A tryptophan flanked by other aromatic side chains marks the binding site on this target, a DUF3788 family protein from Bacteria candidate phyla. The site is formed mostly by strands, and the binder is a 124-residue nanobody.

Target sequence: MKSEDPTKLITGLINFIRFAYSPEEKTKESKEGEKTIFFRKGGKSLCYIETKNGVYTVTVVIGASLNEKVQQADISLKAKDIFKKAKQFHDGKWLFFEIKTNRDIDDVKSLLAIKRPLRKK

Starting nanobody: QVQLQESGGGLVQAGGSLRLSCAASGRTSSLYVVGWFRQAPGKEREFVAAIILIIDKAYDADSVKGRFAISRDNAKNTVYLQMNSLKPEDTAVYYCAAATGLLGAFEDSKYSYWGQGTQVTVSS

Predicted starting complex, target first:
Amino acid sequence: MKSEDPTKLITGLINFIRFAYSPEEKTKESKEGEKTIFFRKGGKSLCYIETKNGVYTVTVVIGASLNEKVQQADISLKAKDIFKKAKQFHDGKWLFFEIKTNRDIDDVKSLLAIKRPLRKK
Amino acid sequence: QVQLQESGGGLVQAGGSLRLSCAASGRTSSLYVVGWFRQAPGKEREFVAAIILIIDKAYDADSVKGRFAISRDNAKNTVYLQMNSLKPEDTAVYYCAAATGLLGAFEDSKYSYWGQGTQVTVSS
Repeated sequence: MKSEDPTKLITGLINFIRFAYSPEEKTKESKEGEKTIFFRKGGKSLCYIETKNGVYTVTVVIGASLNEKVQQADISLKAKDIFKKAKQFHDGKWLFFEIKTNRDIDDVKSLLAIKRPLRKK
Repeated sequence: QVQLQESGGGLVQAGGSLRLSCAASGRTSSLYVVGWFRQAPGKEREFVAAIILIIDKAYDADSVKGRFAISRDNAKNTVYLQMNSLKPEDTAVYYCAAATGLLGAFEDSKYSYWGQGTQVTVSS
């Protein structure tokens, strides 16, 4: 099902991140209209959102201490496969998500909540 | 358009050190990542290290962890690869490369600009 325009999906995600996390932001743009927003909080990455050649990619870095929580998470099979195949670096696994559907957005939001729980305890 | 020029390669004894330099010129403000790759004869080109410029974060391959360090000099548009405790298996042509995006920042196929390469030979 082609449920959503990727541009609308990514705009919604950006608005959600700003509202929910009040992150630090850095933006890099090219003259060709390529753009990346680097969202960080408390000196740590939240995610990076890249627009290139009409494609939207979200990067989430998952630290090794969170591997079990990601494995247990209610995320799509696509997201679990990306996590399984991702290379491990000193700061974690770098997960790259091409955004095409609402499920992709849901997967990203779930991973962000694992990295930085939003509230209540 | 970006041009990359490597320097600092050469012959060194095992256990020794070298520092490679990569000078960038042209539209360097478009760059997101500068990385080093290497290719030994008969082998595929492999990732060595990268620095993500806007967040100033460095990453290295497991095979060089603790021995190599990538760094940069913002004022000179130059990226360095400090290579310590060199081993014969480090012998390769080392390439500086640069990318205009983050997607696949550790894969050579995602890099748009490449230097000509500099030979590093480590003798036993």

Residues are numbered sequentially along each chain, without an antibody numbering scheme. All structures and mutational effects here come from computation, and none has been measured.

In the starting model, that tryptophan, target W94, meets binder I52 and Y59 from CDR2 and F106 from CDR3. Binder I54, I55 and L102 gather around target F38, while CDR1 reaches target K28 and T36. Each variant is built on and compared with the baseline, the best design so far.

## Variant 1: L102Y and L103N

Together, the CDR3 mutations L102Y and L103N are predicted to destabilize the complex severely. In the baseline, binder L102 rests against target F38 and Y48, L103 lies on target F96, and both leucines hydrogen-bond to target E50 through their backbones. The variant cannot be placed reliably, so its contacts are unknown. A bulkier ring at 102 or a polar amide at 103 may suit this aromatic surface poorly.

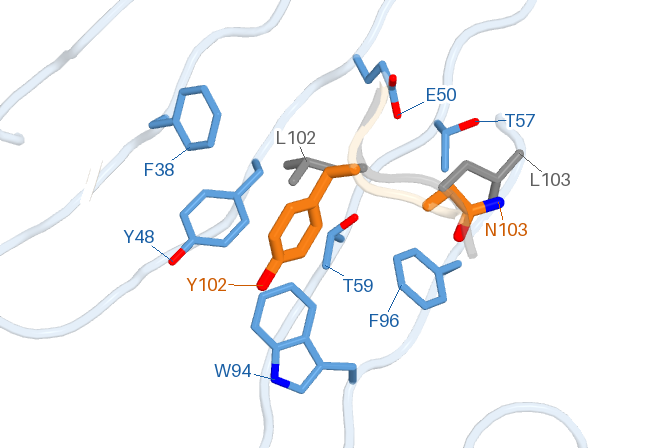
L102Y and L103N are laid onto the earlier pose near target F38, Y48, E50 and F96, with old side chains gray, new ones orange and target residues blue. Here and below, any dashes link polar atoms that lie close in one sampled model; the description keeps to bonds found in a majority of the models.

## Variant 2: Y32H and Y59V

With Y32H in CDR1 and Y59V in CDR2, the design ranks lower. Histidine keeps the hydrogen bond to target T36 and the contact with K28, but no longer nestles against T36. Valine still touches target F89 and W94, yet loses the tyrosine's reach to H90 and its hydrogen bond to D91. Binder T100 also loses its bond to target K52, and new contacts elsewhere apparently do not compensate.

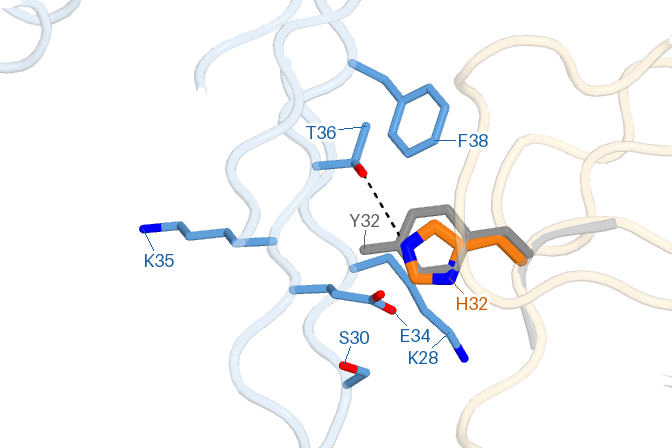
Y32H is shown with target K28, T36 and F38.

## Variant 3: Y59S and G101L

Combining Y59S with the CDR3 mutation G101L makes the nanobody much less likely to bind, by the model. No dependable pose emerges. Serine is probably too small to span target F89, H90, D91 and W94 as tyrosine does. Binder G101 only grazes target E50 and K52, but leucine could crowd those charges or reshape the loop.

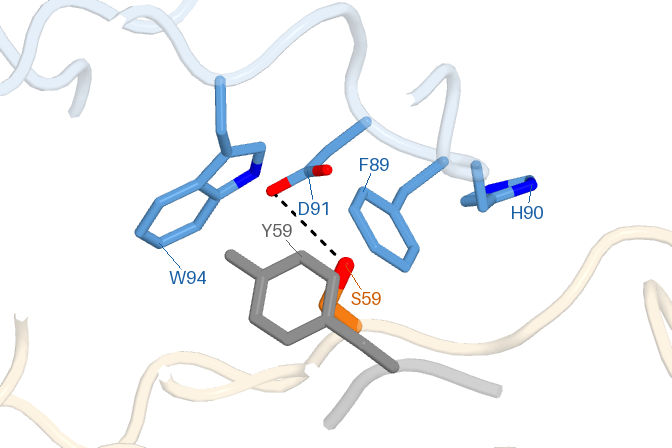
Y59S appears beside target F89, H90, D91 and W94.

## Variant 4: I54Y and I55V

The neighboring CDR2 mutations I54Y and I55V are computed to be unfavorable. Tyrosine at 54 retains target F38 and adds K26 and K28, whereas the shorter valine at 55 keeps F38 but lets go of Y48. Contact with flexible lysines may be a poor trade for contact with a ring, though the two mutations cannot be separated here.

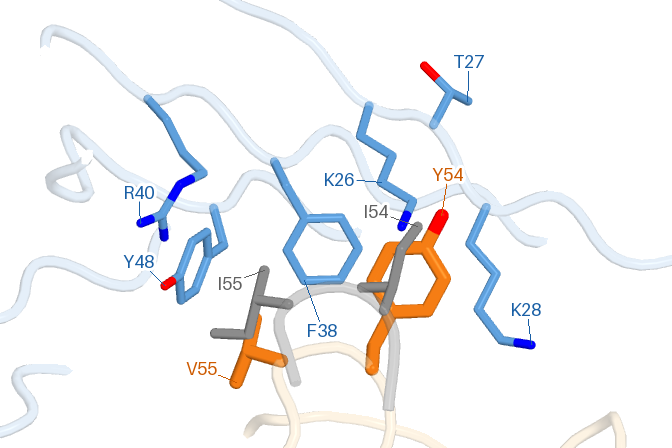
I54Y and I55V are drawn with target K26, K28, F38 and Y48.

## Variant 5: G101K and F106Y

Introducing G101K and F106Y into CDR3 is predicted to weaken binding sharply. Baseline F106 sits against target F89 and W94, where an added hydroxyl might be buried without a partner. The loop may also need the flexibility of glycine at 101. Both ideas are tentative because the variant's placement is uncertain.

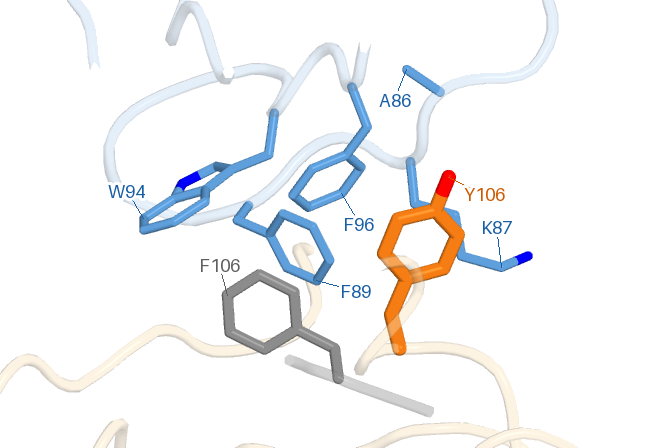
F106Y is shown among target F89, W94 and F96.

## Variant 6: I55Y and K57Q

The CDR2 pair I55Y and K57Q ranks far lower than the baseline. Binder K57 lies near target R40, so glutamine should in principle relieve a repulsion. Tyrosine, however, may be too large for the space that I55 occupies against target F38 and Y48. The model finds no convincing arrangement in which to check either effect.

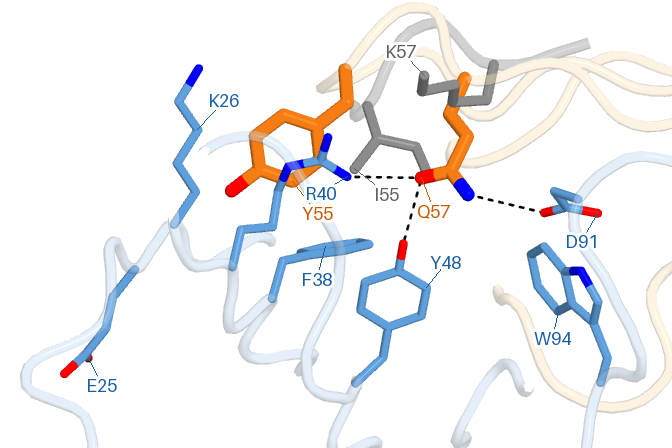
I55Y and K57Q appear with target F38, R40, Y48 and D91.

## Variant 7: I54M and F106M

Placing methionine in both CDR2 and CDR3, through I54M and F106M, is computed to be highly unfavorable. The original side chains meet target F38 from position 54 and target F89 and W94 from position 106, while the variant has no trustworthy pose. Methionine is also hydrophobic, which suggests that shape or rigidity matters at one or both positions.

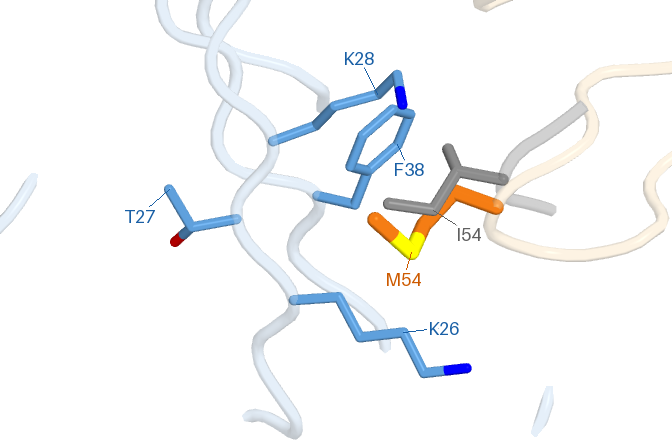
I54M is drawn near target K26, K28 and F38.

## Variant 8: S29E and I55L

S29E in CDR1 and I55L in CDR2 are together predicted to stabilize the complex. Glutamate keeps the backbone hydrogen bond that serine makes to target K28, and leucine touches target F38 and Y48 just as isoleucine does. These unchanged contacts do not explain the gain. Leucine may fit more comfortably, or glutamate may benefit from the nearby lysine's charge. Both mutations enter the baseline.

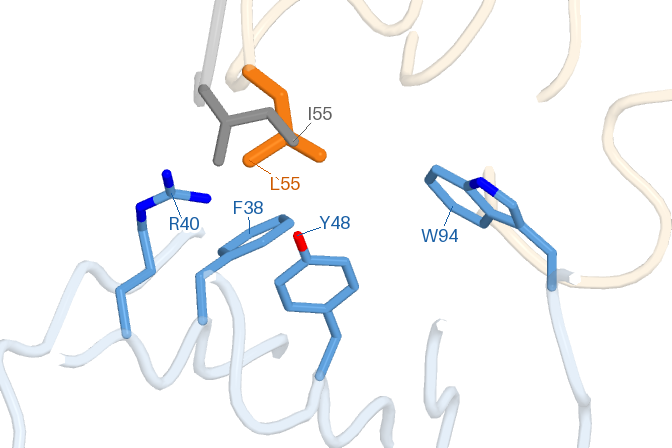
I55L is shown with target F38, R40, Y48 and W94.

## Variant 9: L55F and Y59F

A design carrying L55F and Y59F in CDR2 is far less likely to bind, according to the model. The ring at 55 keeps target F38 and Y48 and extends to R40. At 59, removing the hydroxyl eliminates the hydrogen bond to target D91, and contact with H90 disappears too. So does a backbone hydrogen bond from binder A58 to target H90, present in the current baseline. A looser hold on this target loop is a plausible cause, as is excess bulk at 55.

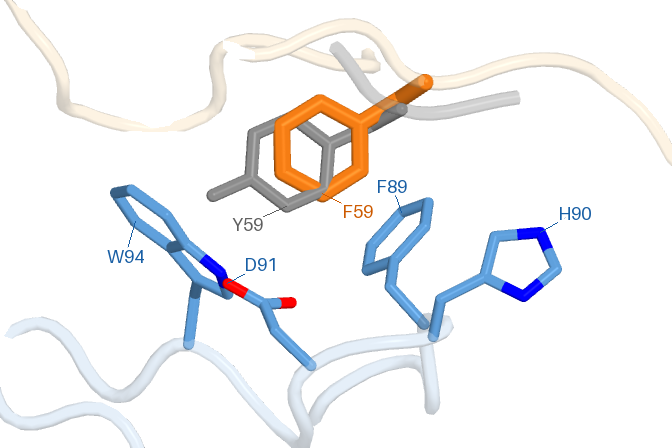
Y59F appears alongside target F89, H90, D91 and W94.

## Variant 10: I52Y

On its own, the CDR2 mutation I52Y is predicted to weaken binding. Both isoleucine and tyrosine lean on target W94, so the contacts offer no clear reason. The compact aliphatic side chain may simply fit this space better than a ring.

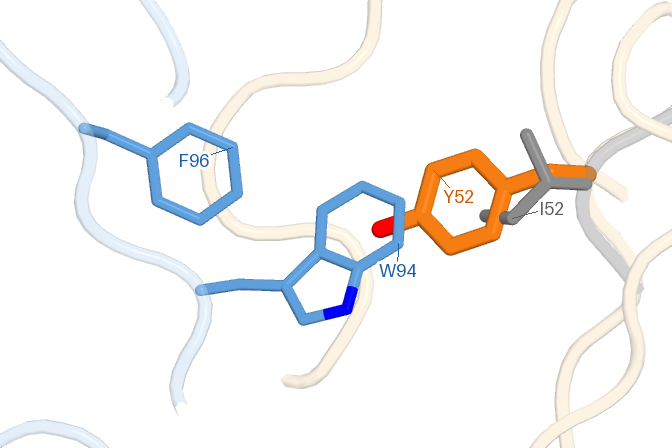
I52Y is drawn beside target W94 and F96.

## Variant 11: I52V and Y59M

Pairing I52V with Y59M yields a design that ranks lower. Valine scarcely reaches target W94, and methionine retains only W94 among the tyrosine's partners. The hydrogen bonds from binder A58 to target H90 and from binder T100 to target K52 vanish. Binder K57 gains a salt bridge to target D91, and binder L31 a backbone bond to target K28, but these seem insufficient to offset the losses.

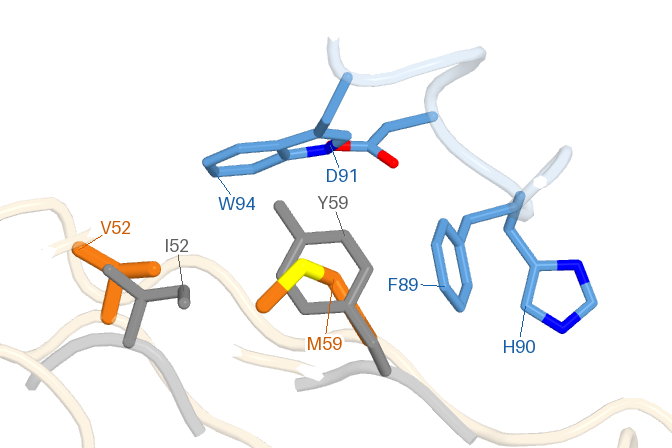
Y59M and I52V are shown with target F89, H90, D91 and W94.

## Variant 12: I54W and Y59T

I54W and Y59T, both in CDR2, are predicted to destabilize the complex greatly. Tryptophan touches target K28 and F38, as I54 already does in this baseline. Threonine hydrogen-bonds to target H90 and D91, and binder D60 replaces A58 in bonding to H90, but the tyrosine's contacts with target F89 and W94 are gone. Polar bonds may be no substitute for the ring, although the large tryptophan could also contribute.

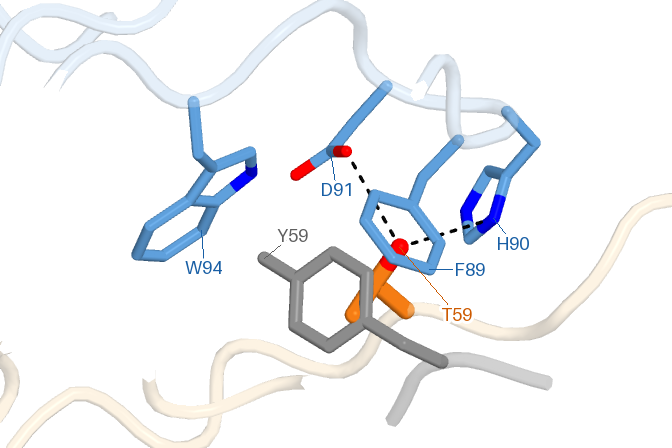
Y59T appears near target F89, H90, D91 and W94.

## Variant 13: S30R and S112D

Adding S30R in CDR1 and S112D in CDR3 is predicted to strengthen binding. In the baseline, binder S30 merely brushes target K28, and S112 has no lasting target contact. Arginine now lies along target E32 and forms salt bridges with E32 and E34, while aspartate pairs with target K52. Binder T100 also gains a hydrogen bond to target E34. Complementary charges at previously idle positions probably account for the gain, and both mutations are carried forward.

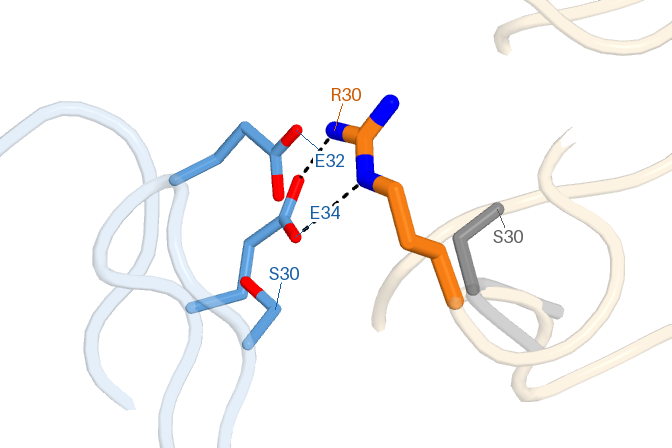
Binder mutation S30R is drawn with target S30, E32 and E34.

## Variant 14: R30S and A105P

The reversion R30S, combined with A105P in CDR3, is computed to be strongly unfavorable. Serine gives up the salt bridges to target E32 and E34, and those from binder R27 to target E32 and binder D112 to target K52 also break. Proline makes fuller contact with target F96 than alanine does, while binder L102 trades target F38 for W94. The result fits a useful role for arginine, but proline may also distort CDR3.

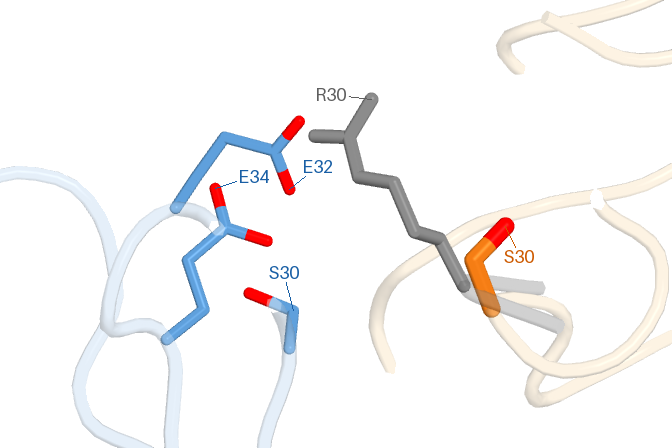
Binder mutation R30S is shown beside target S30, E32 and E34.

## Variant 15: L103F

With the single CDR3 mutation L103F, the design ranks higher. Leucine in the current baseline touches target T57 and F96. Phenylalanine keeps both, reaches target F97 and restores the backbone hydrogen bond to target E50 seen in the starting model. The broader nonpolar ring probably covers these strands more fully, and it joins the baseline.

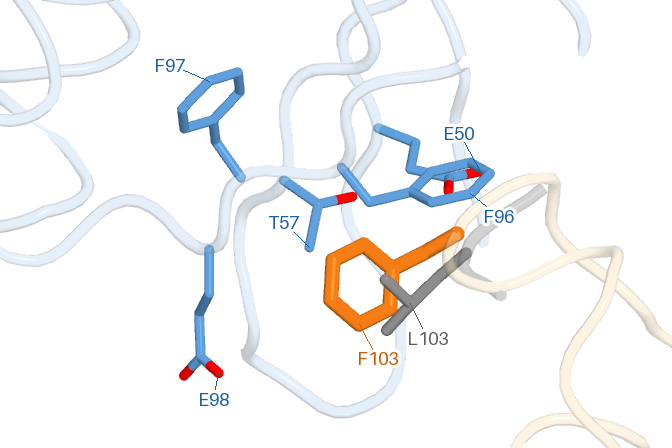
L103F appears with target E50, T57, F96 and F97.

## The resulting design

The best design overall combines S29E, S30R, I55L, L103F and S112D. It ranks far higher than the starting nanobody, and its interface is predicted with confidence.

Final nanobody: QVQLQESGGGLVQAGGSLRLSCAASGRTERLYVVGWFRQAPGKEREFVAAIILILDKAYDADSVKGRFAISRDNAKNTVYLQMNSLKPEDTAVYYCAAATGLFGAFEDSKYDYWGQGTQVTVSS

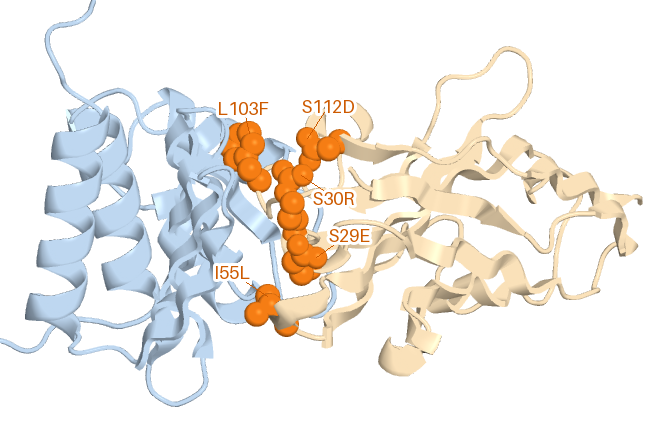
The whole final complex shows the target in pale blue and the binder in pale orange, with side chains that differ from the start as orange spheres.

## What this target wants

The predictions favor closely fitted hydrophobic side chains over the target's aromatic patch. Binder I54, L55 and L102 surround target F38, with the leucines also meeting Y48, while binder I52, Y59 and F106 surround target W94. Phenylalanine is preferred to leucine at binder position 103, the only gain traced to a single mutation. Tyrosine appears to suit position 59 because it supplies both a ring and a hydrogen bond to target D91. Every variant replacing it ranks lower, although each carries a second mutation.

Around this patch, the model favors complementary charge, with binder R30 facing target E32 and E34 and binder D112 facing target K52. Hydrogen bonds from binder Y32 and T100, and from the backbone at 29, 58, 102 and 103, round out the modelled interface.

The predictions argue against tyrosine at binder position 52. Less certainly, since the evidence comes from paired mutations, they also discourage rings at 54 and 55, shortening 52 or 55 to valine, proline at 105, and replacing G101, L102 or F106. Overall, they favor preserving the shape of the hydrophobic center and matching the target's charges at its edge.